Side-chain changes in a minibinder against a putative pre-16S rRNA nuclease

The site on this target, a putative pre-16S rRNA nuclease from Alphaproteobacteria, posed a mixed chemical problem. A strand bearing leucine, valine and tryptophan side chains lay among helices and loops rich in basic residues, so a binder had to cover a nonpolar surface while accommodating charged groups and exposed backbone. The structures and all effects on binding described here were computational predictions, not measurements.

Target sequence: MRRIGMIEVVGRSMDIFSDPTRFRRALGDRGSLLAIDVSKRRLGLAGTDPERRLVTPLVTLWRGRWQADMERLALVVRRREVGGFVVGWPLNMDGSEGVQAERARAFATGLVETFGMPVLLQDERLTTFAVEEAIREGRLPKPKRRSAPLDHYAAAVILEDALRAISEAPVPDPALPGPA

Starting binder sequence: MSEEELIRELEEIMEAVEEGGDLKELLKKAAKLYSQFENNEEKFTQAAANALNDVALFALGEPDFYQLLFYD

Each candidate carried one change to the 72-residue binder and was compared with the reference, meaning the best design up to that point. The starting binder was the first reference.

The first candidate changed N to D at position 53, in binder helix 3. The asparagine had rested against target L61 and R72 and formed a hydrogen bond to the backbone of target W62. The candidate was predicted to bind more weakly, and it could not be placed reliably on the target. Aspartate lacks the amide NH2 of asparagine, so the change may have replaced a hydrogen bond donor with a charge poorly suited to the strand.

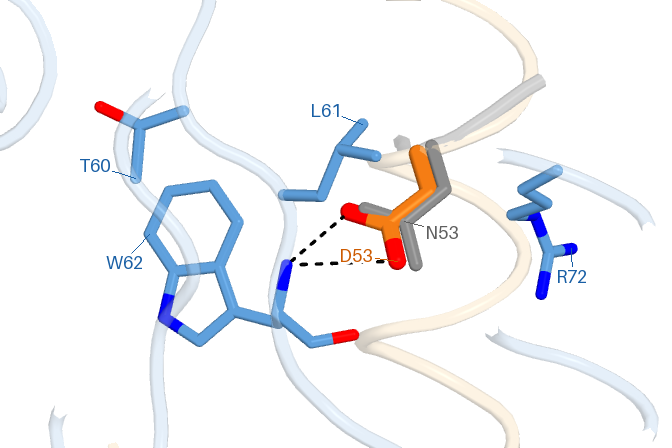
N to D at binder position 53, with the old side chain in gray, the new one in orange and target T60, L61, W62 and R72 in blue. Only one of the repeated predictions is pictured each time, with dashes for its possible hydrogen bonds; the text follows the consensus of the predictions, so the two can differ.

In helix 4, F to Y at position 65 added a hydroxyl to a residue that had no persistent contact with the target. This candidate scored far above the reference and took its place. The tyrosine made no lasting contact either, but binder E38 gained a hydrogen bond to target S147, and the backbone of binder L69 gained one to target R145. The benefit was probably indirect, perhaps arising from how helix 4 settled.

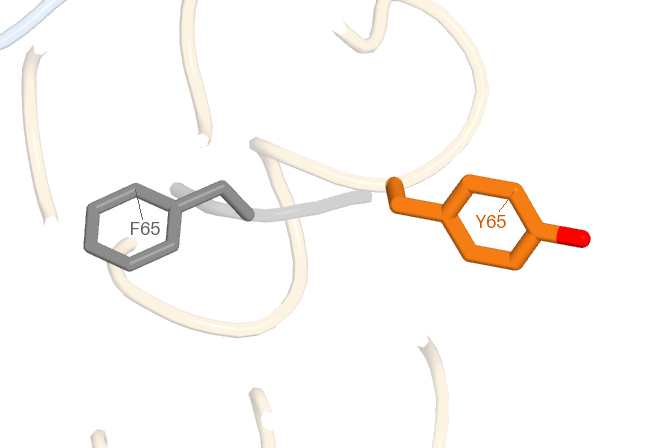
F to Y at binder position 65, with the old binder superimposed on the new pose and no target residue near enough to draw.

The change of A to S at position 56 affected a helix 3 methyl group that had sat against target V59. It was predicted to impair binding severely. The serine only grazed target V59, T60 and L61, which suggested that a hydroxyl was a poor match for this small nonpolar contact.

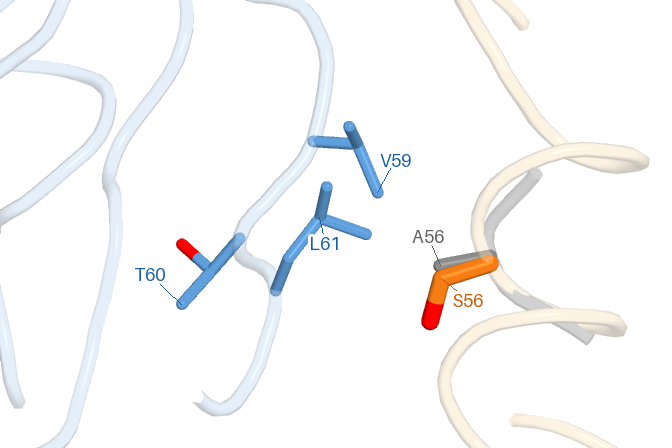
A to S at binder position 56, beside target V59, T60 and L61.

One helical turn away, L to K at position 52 replaced a leucine that had lain against target W62. The candidate scored far below the reference. The lysine still touched W62 and added a hydrogen bond to the backbone of target T60, but binder E38 lost its salt bridge to target R145. The new bond probably did not repay the cost of bringing a positive charge into a nonpolar patch on a basic surface.

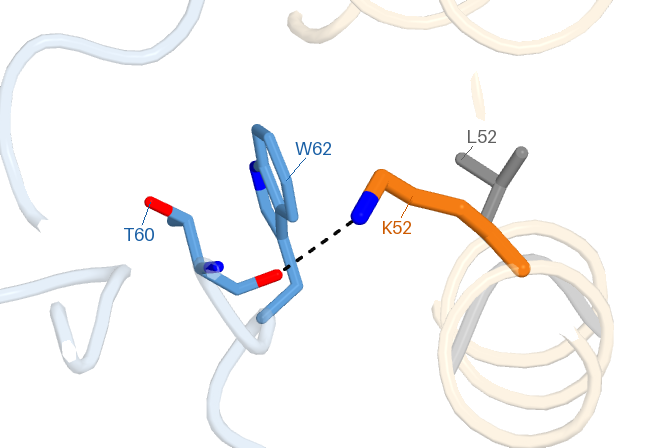
L to K at binder position 52, with target T60 and W62.

Another candidate carried N to H at position 53. In the reference, this asparagine touched target L61, W62 and R72 and bonded to the W62 backbone. Binding was predicted to be much weaker, and no dependable arrangement of the complex emerged. Taken with the aspartate result, this suggested that the site needed both the compact shape and the hydrogen bonding pattern of a neutral amide.

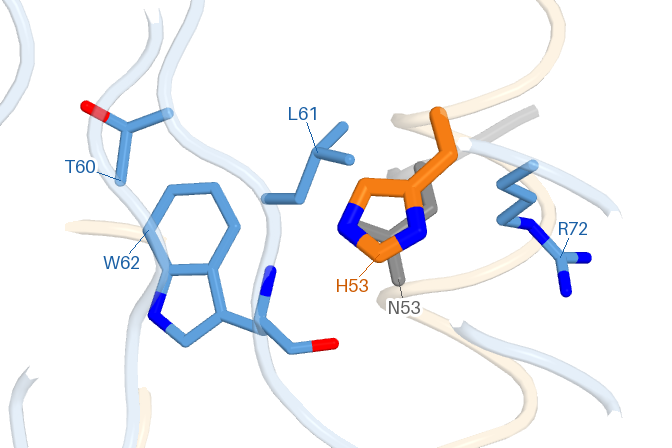
N to H at binder position 53, with target T60, L61, W62 and R72.

Further along helix 3, L to W at position 60 enlarged a side chain that had contacted target L58 and V59. The change was predicted to diminish binding greatly. The tryptophan kept V59 and reached target V76, R79 and R80 but left L58, while binder helix 2 lost contacts with the target loop around R145. The bulky ring may have shifted the binder as a whole.

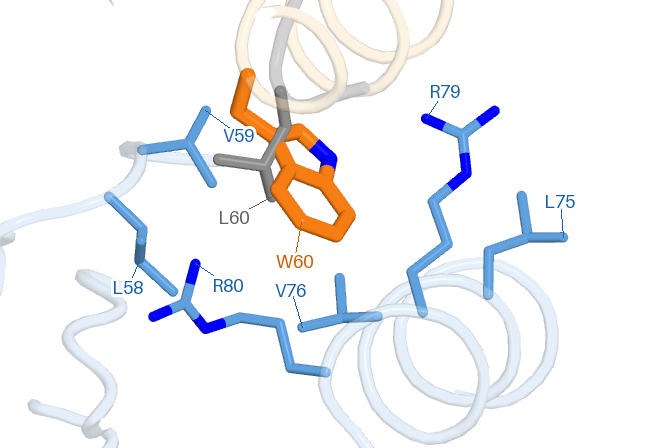
L to W at binder position 60, among target L58, V59, L75, V76, R79 and R80.

The same leucine, lying against target L58 and V59, was exchanged for its isomer by L to I at position 60. This candidate scored below the reference. The isoleucine touched target V59, V76 and R80 but not L58. Since size and hydrophobicity were essentially unchanged, branching closer to the backbone was the likely cause.

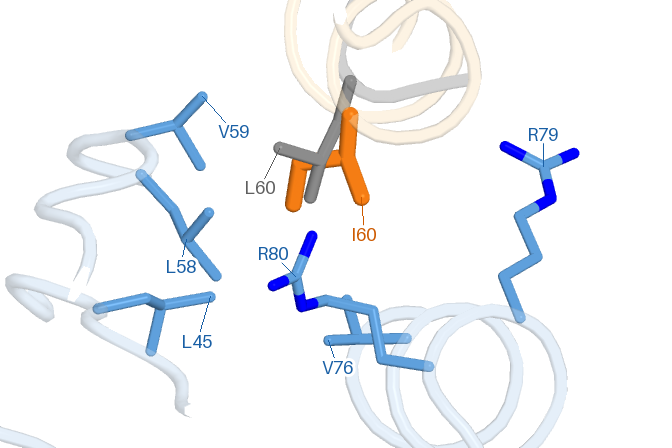
L to I at binder position 60, among target L45, L58, V59, V76, R79 and R80.

With L to F at position 60, a phenyl ring replaced that leucine beside target L58 and V59. The candidate was predicted to bind far more weakly. The ring retained both partners and added target V76, R79 and R80, yet binder Y34 and E38 lost some of their contacts with the R145 loop. As with tryptophan, extra bulk appeared to buy local contact at the expense of the overall fit.

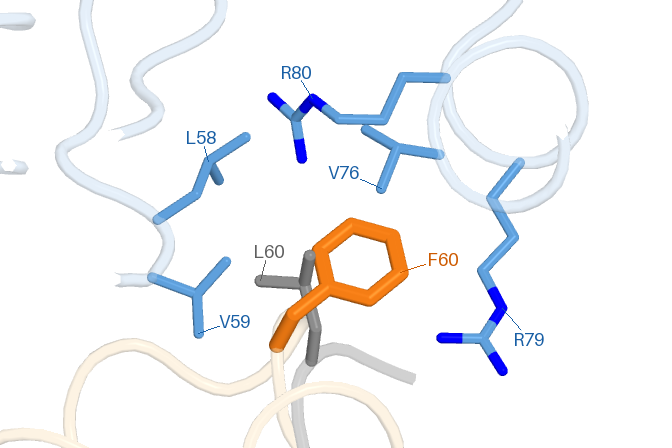
L to F at binder position 60, among target L58, V59, V76, R79 and R80.

In helix 4, L to F at position 69 altered a residue whose backbone had formed a hydrogen bond to target R145. The change was predicted to impair binding. That bond disappeared, and the phenylalanine merely brushed target K144. The larger side chain may have moved its own backbone away from the arginine.

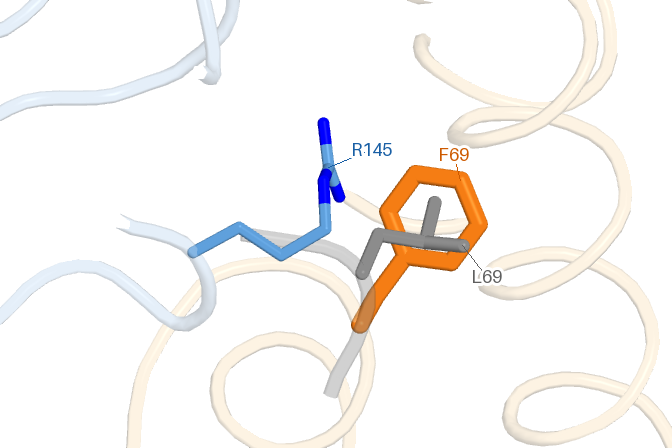
L to F at binder position 69, near target R145.

The change of E to Q at position 38 removed a negative charge from helix 2. The glutamate had formed a salt bridge with target R145 and a hydrogen bond with target S147, while lying along S147, A148 and P149. The resulting design scored below the reference. The glutamine touched target W62, A148 and P149 but made neither polar interaction, implying that the carboxylate helped to hold this basic loop.

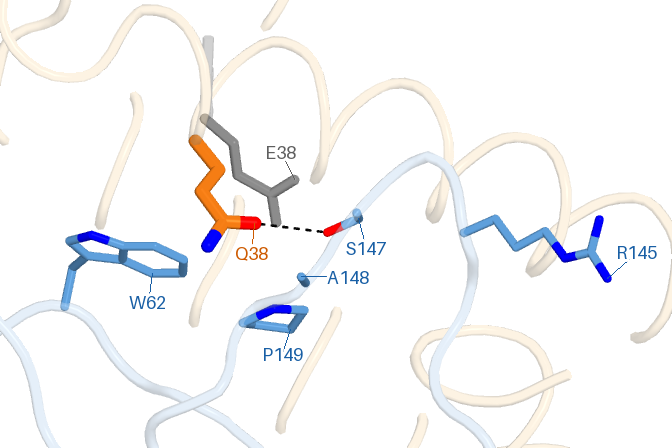
E to Q at binder position 38, with target W62, R145, S147, A148 and P149.

Earlier in helix 2, L to A at position 27 shortened a side chain that had made no consistent contact with the target. The candidate was predicted to bind more tightly and became the reference, now carrying both A27 and Y65. The alanine also stayed out of the interface. Binder Y66 gained hydrogen bonds to the backbone of target P57 and L58, although binder E38 lost touch with target S147 and A148. Repacking within the binder may have brought helix 4 into better alignment with the strand.

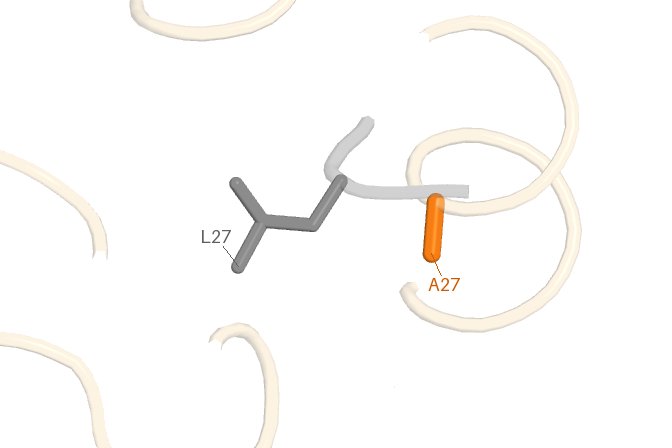
L to A at binder position 27, with no target residue close enough to show.

Also in helix 2, F to L at position 37 replaced a ring that had leaned on target W62. A large loss of binding was predicted. The leucine still reached W62, but binder A49 no longer did, and binder Q46 lost its hydrogen bond to the backbone of target R63. The aromatic ring probably helped to organize the packing around the tryptophan.

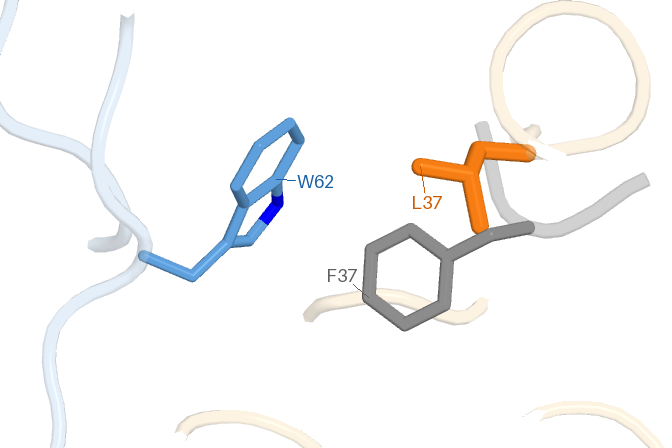
F to L at binder position 37, beside target W62.

In helix 3, L to F at position 57 changed a residue that had nestled against target L61 and R72. This candidate scored far below the reference. The phenylalanine touched target R72, L75 and V76 but gave up L61, and binder N50 lost its hydrogen bond to R72. The ring seemed too large for the space between the target's strand and helix.

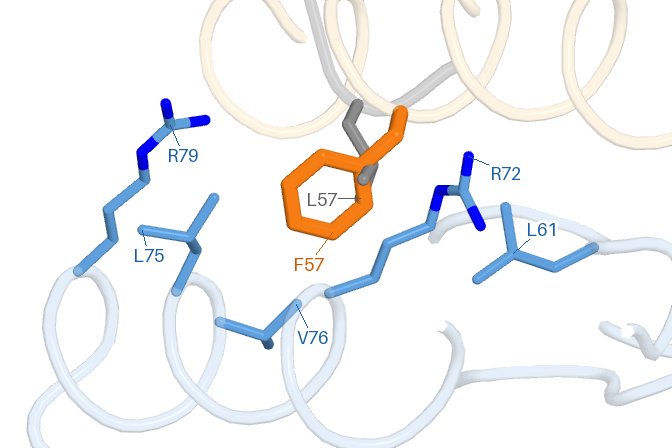
L to F at binder position 57, among target L61, R72, L75, V76 and R79.

The change of Y to F at position 34 removed the hydroxyl from a helix 2 ring that had touched target W62 and R145. It was predicted to boost binding and was carried forward in the reference. The phenylalanine retained only the R145 contact, while binder S35 and E38 both gained hydrogen bonds to target S147. Losing the hydroxyl may have let helix 2 sit more closely against that loop.

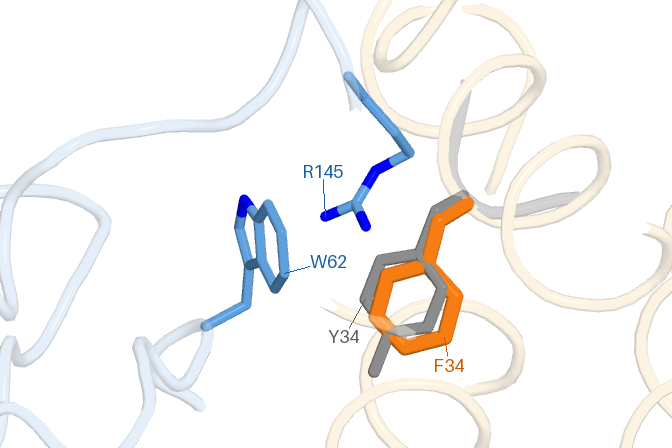
Y to F at binder position 34, with target W62 and R145.

In helix 4, Y to V at position 66 replaced a tyrosine that had rested on target L58 and formed hydrogen bonds to the backbone of target P57 and L58. The candidate was predicted to bind more weakly. The valine, short and without a hydroxyl, made no sustained contact. Binder Y71 took over the backbone hydrogen bonds, but apparently did not fully compensate.

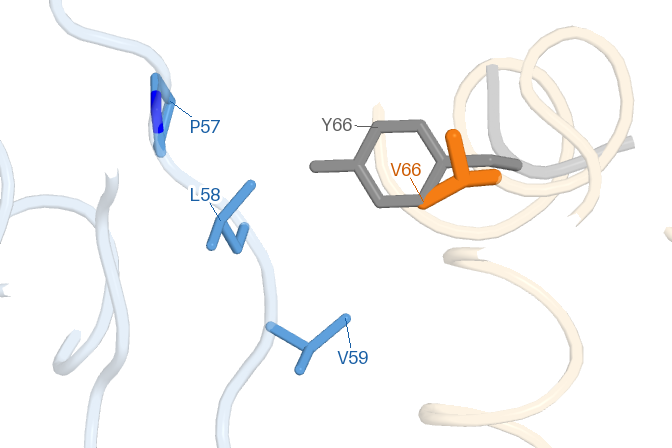
Y to V at binder position 66, near target P57, L58 and V59.

The best design overall combined L to A at position 27, Y to F at position 34 and F to Y at position 65. It scored far above the starting binder, and its interface was predicted with confidence.

Final binder sequence: MSEEELIRELEEIMEAVEEGGDLKELAKKAAKLFSQFENNEEKFTQAAANALNDVALFALGEPDYYQLLFYD

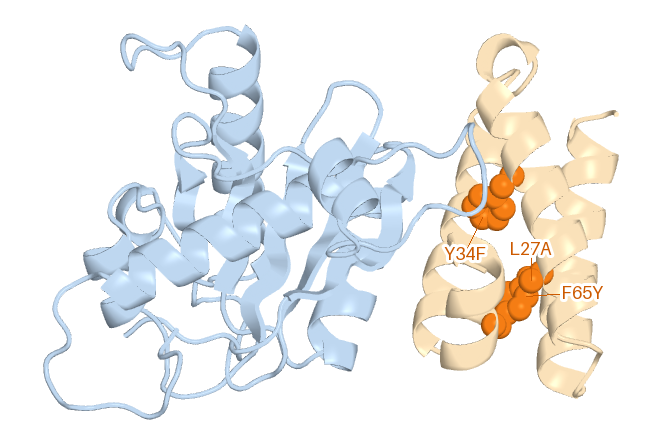
The final complex, with the target in pale blue, the binder in pale orange and the side chains that differ from the start as orange spheres.

The predictions favored a binder whose helix 3 fitted closely along the target strand from L58 to W62. On the binder, this meant a neutral amide at position 53, a small nonpolar alanine at 56 and leucines at 52, 57 and 60. Around that core, they favored an aromatic ring at binder position 37 against target W62 and a tyrosine at 66 to bond with the strand backbone. The target loop around R145 was best served by binder F34, a negatively charged E38 and L69. Outside the interface, binder A27 and Y65 were preferred, probably for their effect on the binder's shape.

The predictions disfavored aromatic bulk at binder positions 57, 60 and 69, isoleucine at 60, lysine at 52, serine at 56, and aspartate or histidine at 53. They also argued against giving up the ring at 37, the charge at 38 or the tyrosine at 66. A side chain that matched the shape and polarity of its site generally fared better than one that simply reached more of the target.